The target is a tryptophan synthase beta chain-like PALP domain-containing protein from Bacteroidota, possibly a single domain of it: MSSLNSKSLKKGIICSSASNHAQGVAYACNKLNVKGIIYMPITTPLQKIDQVNYFGKKSIEIILTGNTYDGAQQAAMAHSIESNIEFINPFDDLKVIEGPATVGM

The starting design is an 83-residue minibinder: MSEEEQEELFEKILDLAEKIMEDFDEEYIEQIYKLMGEDKQGKLKEVIDDYIKKLKDGDLSISSKIYFLTEIMAIAFEEENNQ

The predicted pose of the binder on its target:
Amino acid sequence: MSSLNSKSLKKGIICSSASNHAQGVAYACNKLNVKGIIYMPITTPLQKIDQVNYFGKKSIEIILTGNTYDGAQQAAMAHSIESNIEFINPFDDLKVIEGPATVGM
Amino acid sequence: MSEEEQEELFEKILDLAEKIMEDFDEEYIEQIYKLMGEDKQGKLKEVIDDYIKKLKDGDLSISSKIYFLTEIMAIAFEEENNQ
Repeated sequence: MSSLNSKSLKKGIICSSASNHAQGVAYACNKLNVKGIIYMPITTPLQKIDQVNYFGKKSIEIILTGNTYDGAQQAAMAHSIESNIEFINPFDDLKVIEGPATVGM
Repeated sequence: MSEEEQEELFEKILDLAEKIMEDFDEEYIEQIYKLMGEDKQGKLKEVIDDYIKKLKDGDLSISSKIYFLTEIMAIAFEEENNQ
């Protein structure tokens, strides 16, 4: 129970977002002292990047890749799978995913 | 609103989310709904209900807590552009 806290923090979390969602993730990571890796497309306005950094402070790392949101998201998901770091999906996407799993079994 | 006022609001939201996570007092839930505004209450209710379901299933993991808090804050930030 006292647990392996260094391992249990899971190398942090990963998300992809260039919207205000990323600011919320960054804010939470900072307050919880959890590392957050935030993928954004290379076209993300500098002002958005600055805002995410402002809220995330030292707890986050921003990775710019992909020409579109989908490209950045694909890179984030690949990183999550390869490194076994948890991917945090926007909840709007999750409400669709939850339905089939509940009904199917 | 000023940057300072916005940060104070977000700190209140996160504090309430942590209290909801630890003690499902309806007063905390009503307070966070009031701070978030009406257009976000549907999403907020879904996130809270999902976390309650995880707790009923015995999931007390740090991952589930981080997910809950990050989604609450994402909703708080996302209202303006995610339509």

The site centers on a target helix that presents Asn20, His21, Gly24, Tyr27, Ala28, Lys31 and Leu32, flanked by Tyr54 and Phe55 and by the stretch from Glu86 to Phe91. The binder's fourth helix lies along this surface, while its first helix meets target Tyr27, Lys31 and Tyr54. All structures and binding effects here come from computational prediction, not measurement. Each variant is made from the baseline, the best design so far. Replaced residues always belong to the binder, and the residues they touch to the target.

The first variant has methionine in place of Phe10, which rests on target Tyr27, and asparagine in place of Ala74, which touches His21. Predicted affinity is about the same, and the baseline stands. In a shifted pose, Asn74 hydrogen-bonds to His21 but Met10 has no steady partner, so a gain and a loss may cancel.

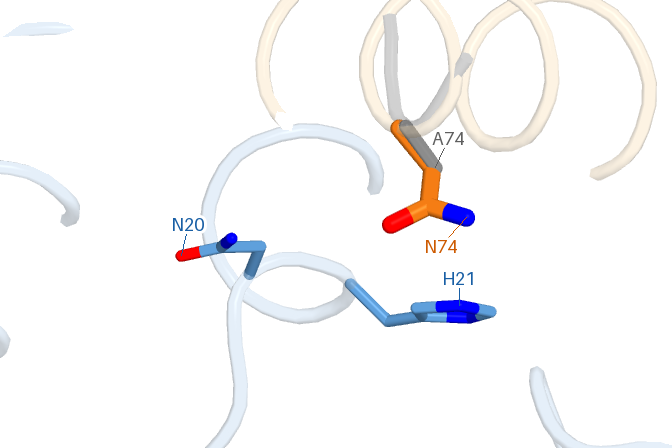
Asparagine (orange) in place of Ala74 (gray) near target Asn20 and His21 (blue), with the old binder laid onto the new pose. Only one of the repeated predictions is pictured each time, with dashes for its possible hydrogen bonds; the text follows the consensus of the predictions, so the two can differ.

Valine in place of Phe10 changes only the first-helix contact with target Tyr27. Predicted affinity is essentially unchanged, and valine is not kept. The contact disappears, but the binder shifts and its Glu18 hydrogen-bonds to Tyr27, which may compensate for the missing ring.

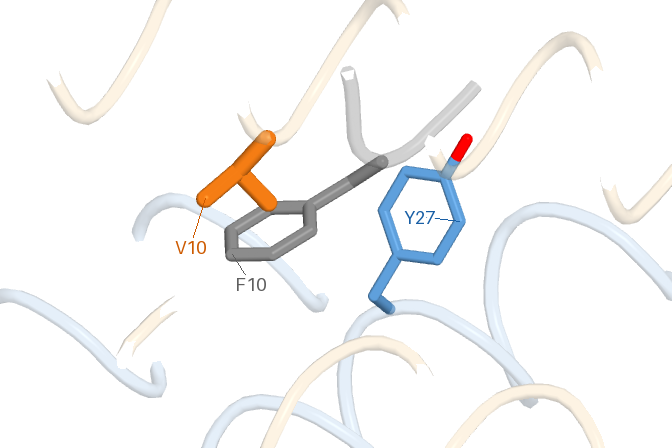
Valine in place of Phe10, beside target Tyr27.

In the fourth helix, arginine goes in place of Leu69, which touches target Leu32, and glycine in place of Ala74, next to His21. Predicted affinity increases, and this becomes the baseline. Arg69 still lies against Leu32, while Gly74 only grazes His21, Gly24 and Val25. The pose shifts, and binder Glu7 gains a hydrogen bond to Tyr27 and a salt bridge to Lys31. Removing a methyl group may let the helices settle differently, though neither replacement is tested alone.

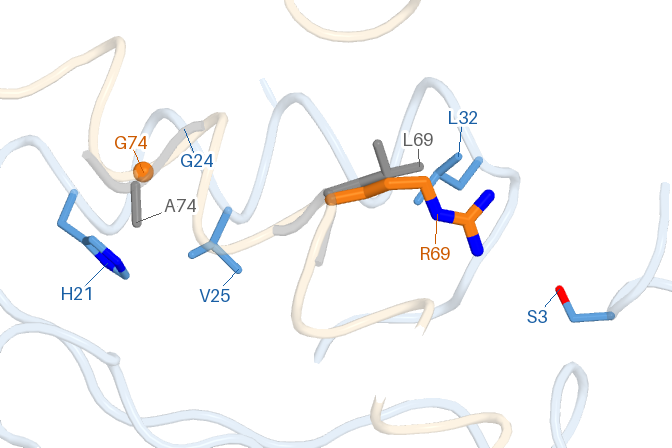
Arginine in place of Leu69 and glycine in place of Ala74, with target His21, Gly24, Val25 and Leu32.

Next come threonine in place of Tyr67, which contacts target Ile88 and Phe91 and hydrogen-bonds to the latter's backbone, and histidine in place of Gly74, close to His21. Predicted affinity is far lower, and the pair is dropped. No reliable pose emerges; lost aromatic packing and crowding against the target helix are both plausible causes.

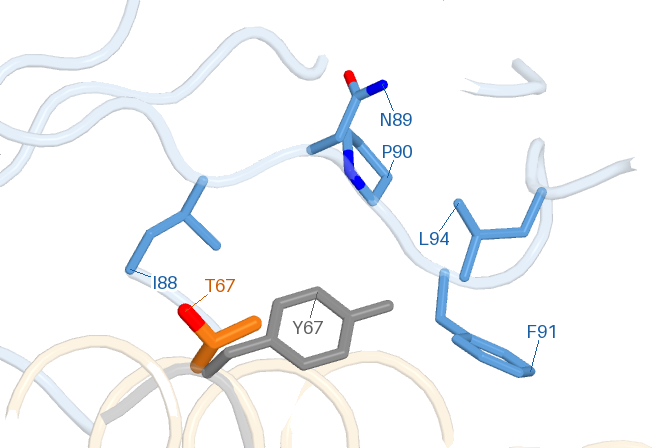
Threonine in place of Tyr67, laid onto the earlier design's pose near target Ile88, Pro90 and Phe91.

Another variant has leucine in place of Phe77, which covers target Gln23, Gly24, Tyr27 and Phe55, and asparagine in place of Glu79, a loop residue that brushes Asn20. This is predicted to impair binding severely and is discarded. The binder cannot be placed with confidence. Losing the broad ring is the likelier cause, since Glu79 makes so little contact.

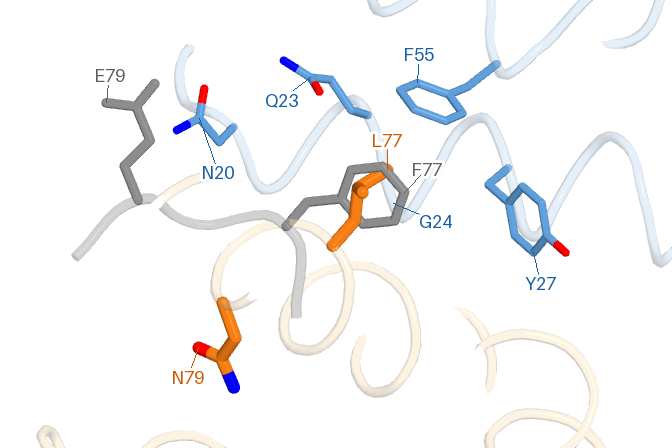
Leucine in place of Phe77 and asparagine in place of Glu79, with target Asn20, Gln23, Tyr27 and Phe55.

Phenylalanine in place of Leu14 enlarges a first-helix residue that touches target Lys31. Predicted affinity is higher, and Phe14 joins the baseline. The ring reaches Tyr27, Ala28, Lys31 and Leu32. Covering more of this largely nonpolar helix face apparently outweighs the loss of binder Glu7's links to Tyr27 and Lys31.

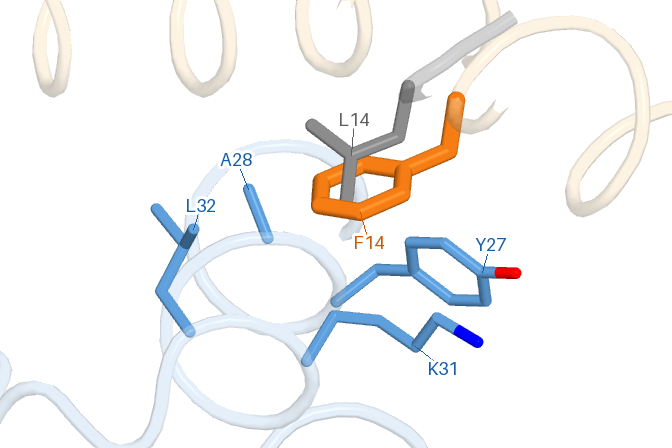
Phenylalanine in place of Leu14, with target Tyr27, Ala28, Lys31 and Leu32.

Four fourth-helix replacements come together: isoleucine in place of Tyr67 (on target Ile88 and Phe91), phenylalanine in place of Thr70 (on Ala28), and asparagine in place of both Met73 and Phe77 (around Gly24 and Tyr27). Predicted affinity decreases sharply, and none is kept. Without a dependable pose the cause is uncertain, but the set adds bulk at a close contact and puts polar amides where nonpolar groups sit.

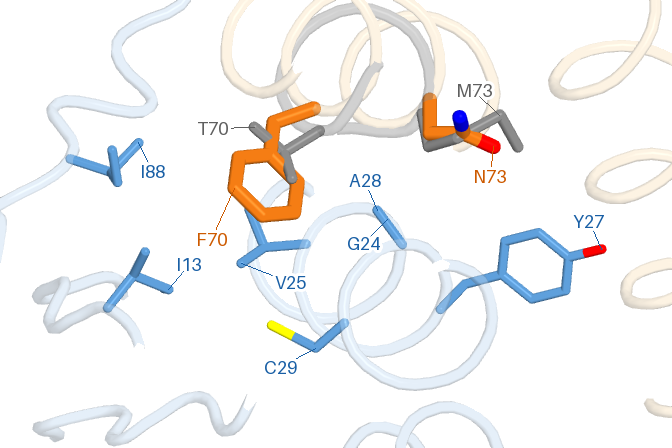
Phenylalanine in place of Thr70 and asparagine in place of Met73, with target Gly24, Val25, Tyr27, Ala28 and Ile88.

Proline goes in place of Glu71, which lies against target His21, Pro90 and Phe91 and hydrogen-bonds to His21 and the Phe91 backbone. Predicted affinity is much lower, so the glutamate stays. Pro71 only skims Pro90, the pose moves, and binder Thr70 leaves Ala28. Proline cannot make the glutamate's bonds and, lacking a backbone NH, probably also distorts the helix.

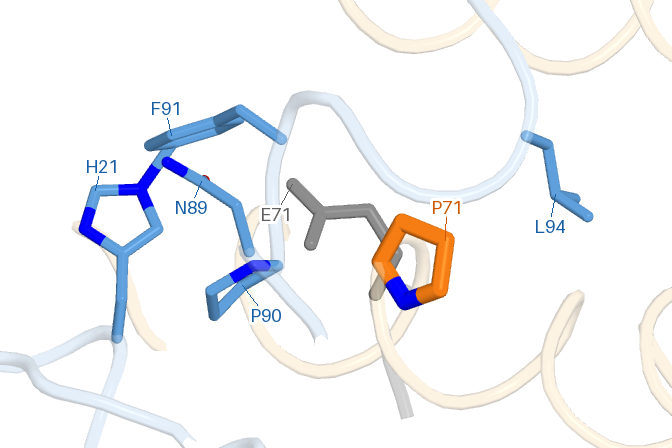
Proline in place of Glu71, near target His21, Pro90 and Phe91.

Glycine in place of Tyr67, the partner of target Ile88 and the Phe91 backbone, is paired with asparagine in place of Gly74, near His21, Gly24 and Val25. Predicted affinity decreases, and the baseline holds. Asn74 touches His21 and bonds to the Val25 backbone, but Gly67 makes no lasting contact and binder Glu71 loses His21 as the pose shifts. Since Asn74 is tolerated in the first variant, the missing tyrosine may matter more.

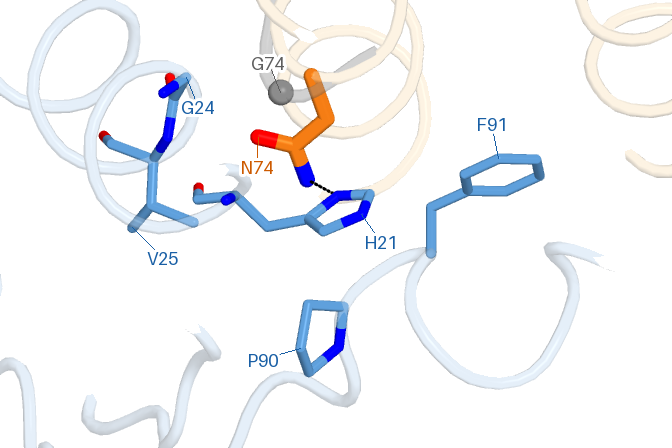
Asparagine in place of Gly74, near target His21, Gly24 and Val25.

Early in the fourth helix, phenylalanine goes in place of Ser63, which touches target Glu86. The replacement is predicted to improve binding and is carried forward. Phe63 keeps Glu86 and adds Ser8, Leu9 and Ile13, taking over Leu9 from binder Ile62 and Ile66. The ring likely buries surface that serine is too short to reach.

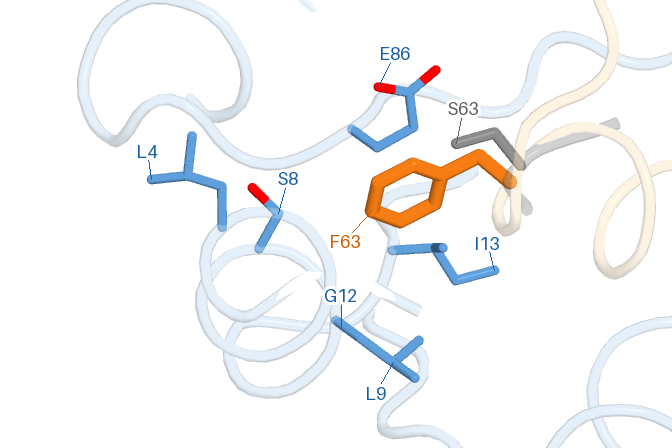
Phenylalanine in place of Ser63, with target Ser8, Leu9, Ile13 and Glu86.

Tyrosine in place of Glu71 exchanges the residue bonded to target His21 and the Phe91 backbone. Predicted affinity decreases steeply, and the baseline is retained. Tyr71 meets Ile88 and Phe91 and bonds to the Asn89 backbone. However, the glutamate's bonds vanish, as do salt bridges from binder Lys43 to Asp92 and binder Glu46 to Lys95. In this setting the new packing seems not to repay those losses.

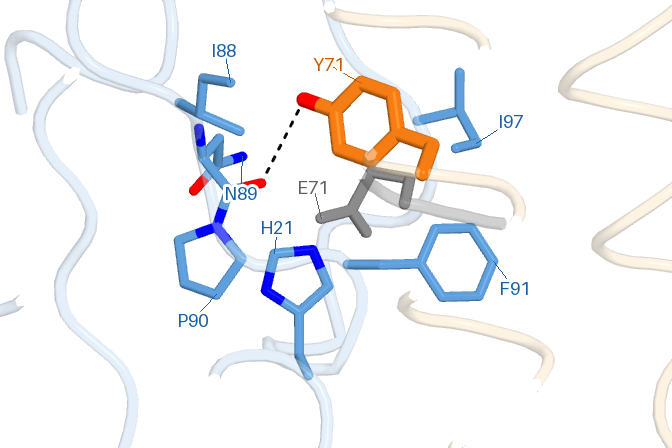
Tyrosine in place of Glu71, with target His21, Ile88, Asn89 and Phe91.

The next variant combines alanine in place of Glu22 (no steady contact), aspartate in place of Ile62 (on target Met1 and Asn5), phenylalanine in place of Ile66 (on Val34), and tyrosine in place of Glu71 (on His21, Pro90 and Phe91). Predicted affinity is higher, and all four enter the baseline. Ala22 stays out of contact and Asp62 hardly reaches Leu9, but Phe66 nestles among Leu9, Ile13, Ala28, Cys29, Leu32 and Val34. Tyr71 spreads over Ile88, Pro90, Phe91 and Leu94 and bonds to the Asn89 backbone. Because tyrosine alone is unfavorable, its companions must offset or alter its effect, most plausibly through Phe66 filling that hydrophobic pocket.

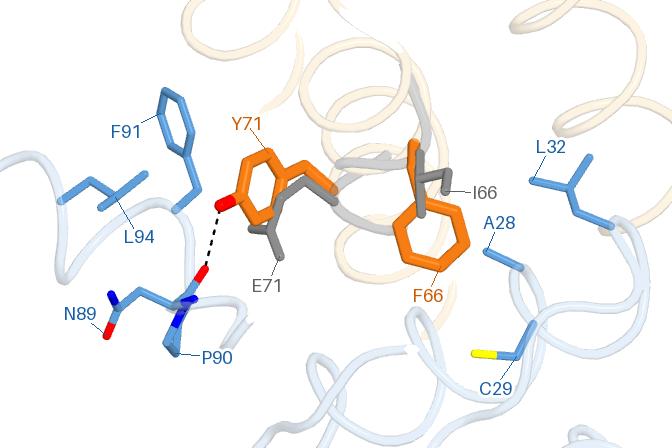
Tyrosine in place of Glu71 and phenylalanine in place of Ile66, with target Ala28, Cys29, Leu32, Asn89, Phe91 and Leu94.

Methionine goes in place of Glu46, a third-helix residue that touches target Phe91 and pairs with Lys95 while lying near the like-charged Asp92. With it comes alanine in place of Met73, which rests on Tyr27. Predicted affinity is far lower, and both are rejected. Met46 touches Lys95 without a charge to offer, and Ala73 meets Gly24 instead of Tyr27. Either the lost salt bridge or the thinner packing could be responsible.

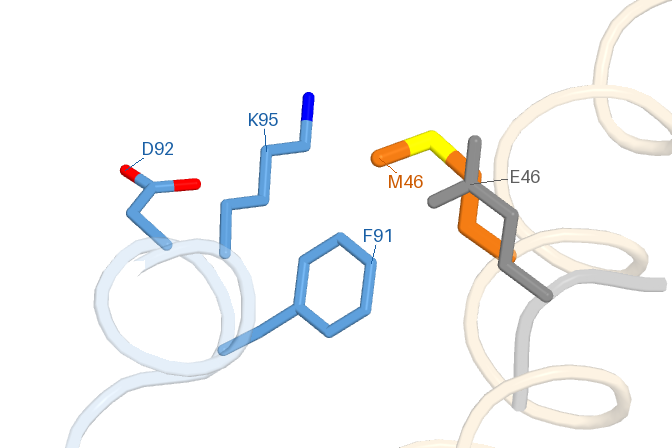
Methionine in place of Glu46, with target Phe91, Asp92 and Lys95.

Isoleucine in place of Glu11, which bonds to target Tyr27 and Lys31, accompanies isoleucine in place of Val47 (on Phe91), valine in place of Phe63 (on Lys7, Ser8, Leu9 and Glu86), and leucine in place of Phe77 (on Asn20, Gln23, Gly24, Tyr27 and Phe55). The set is predicted to impair binding and is not adopted. In a shifted pose, Ile47 and Val63 keep their partners, but Ile11 forfeits the polar bonds and Leu77 retains only Asn20 and Gln23. These last two are the likelier causes.

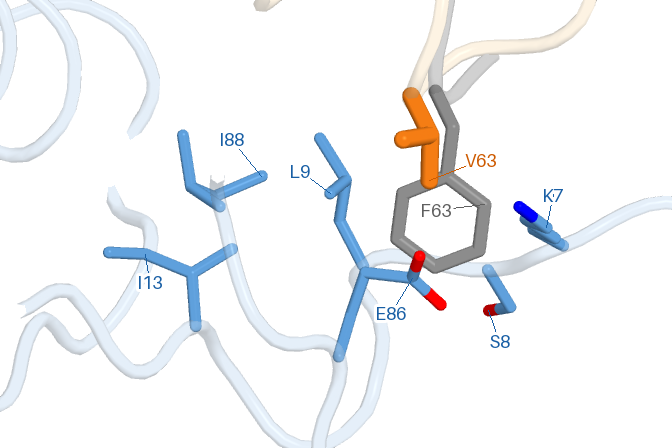
Valine in place of Phe63, with target Lys7, Ser8, Leu9 and Glu86.

Another set has aspartate in place of Glu11 (on target Tyr27 and Lys31), serine in place of both Asp50 (on Phe91) and Tyr71 (on the patch from Ile88 to Leu94), and tyrosine in place of loop residue Glu78 (on Asn20). Predicted affinity is lower, leaving the baseline intact. Asp11 preserves the glutamate's bonds and Tyr78 adds Ile97 and Glu98, but the pose shifts and neither serine holds a contact. Uncovering the area around Phe91 probably costs more than the loop gains.

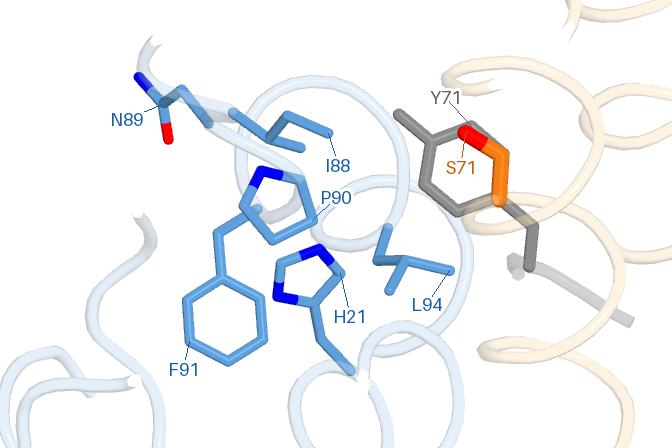
Serine in place of Tyr71, with target Ile88, Asn89, Pro90, Phe91 and Leu94.

Arginine in place of Glu18, which grazes target Leu32, comes with leucine in place of Phe63, which spans Lys7, Ser8, Leu9 and Glu86. Predicted affinity decreases, and neither is kept. Arg18 finds no stable partner, Leu63 holds only Glu86, and binder Tyr67 loses its hydrogen bond to Glu86. Leucine is hydrophobic too, so shape may be what matters here.

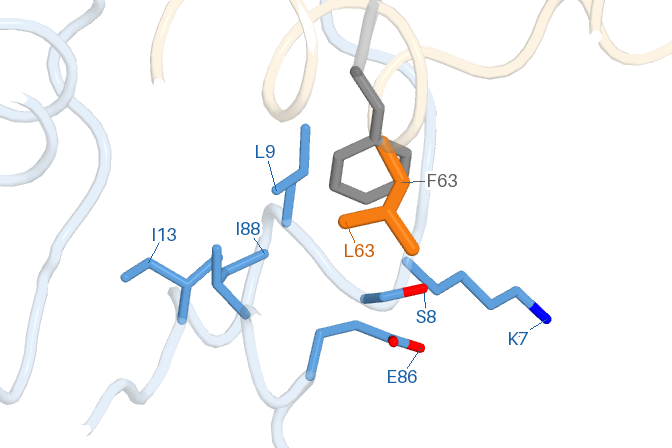
Leucine in place of Phe63, with target Lys7, Ser8, Leu9 and Glu86.

Isoleucine in place of Phe66 restores the starting residue at the pocket lined by target Leu9, Ile13, Ala28, Cys29, Leu32 and Val34. Predicted affinity is much lower, so Phe66 remains. Ile66 reaches only Leu32 and Val34, and the pose shifts. This single replacement isolates the value of the ring, which probably fills depth that isoleucine leaves empty.

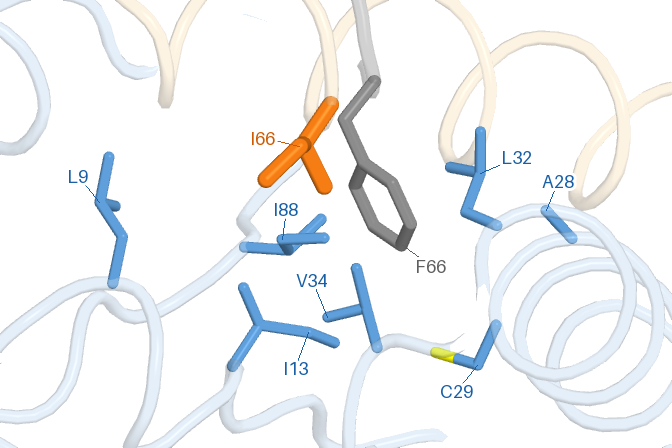
Isoleucine in place of Phe66, with target Leu9, Ile13, Ala28, Cys29, Leu32 and Val34.

Arginine goes in place of Thr70, which sits against target Val25 and Ile88. This is predicted to impair binding greatly, and threonine stays. Arg70 keeps Val25, bonds to the Asn89 backbone and forms a salt bridge with Asp93, while binder Glu46 loses Phe91 and Lys95. Fitting a long, charged side chain into a snug nonpolar spot likely costs more than its new bonds return.

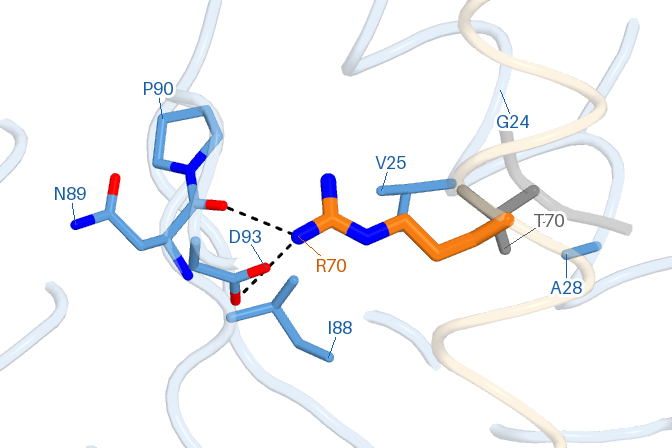
Arginine in place of Thr70, with target Val25, Ile88, Asn89 and Asp93.

The best design carries Phe14, Ala22, Asp62, Phe63, Phe66, Arg69, Tyr71 and Gly74, with a confidently modelled interface and far higher predicted affinity than the start: MSEEEQEELFEKIFDLAEKIMADFDEEYIEQIYKLMGEDKQGKLKEVIDDYIKKLKDGDLSDFSKFYFRTYIMGIAFEEENNQ

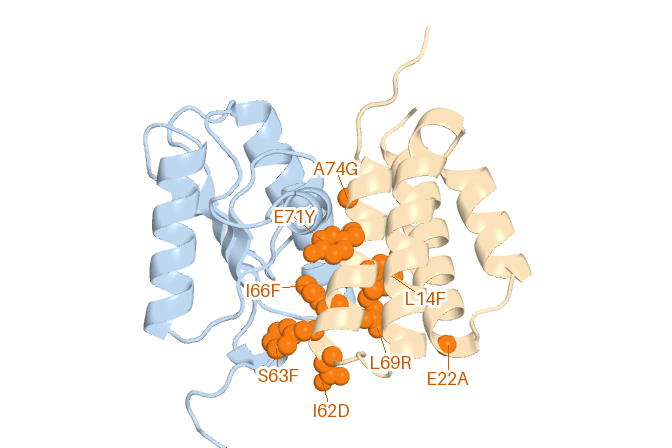
The final complex, with the target pale blue, the binder pale orange, and side chains that differ from the start as orange spheres.

The predictions favor aromatic rings on this target's nonpolar patches. The clearest cases are binder Phe66 in the pocket between target Leu9, Ile13 and Leu32, Phe14 across target Tyr27, Lys31 and Leu32, and Phe63 by target Leu9 and Glu86. Combined replacements suggest, less directly, keeping binder Tyr67 on Ile88, Met73 and Phe77 on Tyr27, and acidic residues at positions 11 and 46 opposite Lys31 and Lys95. Binder Tyr71 suits the surface around target Phe91 only in the combination that includes Phe66; otherwise glutamate is preferred.

Between the rings, the predictions favor small side chains facing the target helix, such as binder Thr70 and Gly74. They disfavor bulky residues at those positions, proline within the fourth helix, and trimming that helix's aromatic residues, even when a variant gains a hydrogen bond or salt bridge in exchange.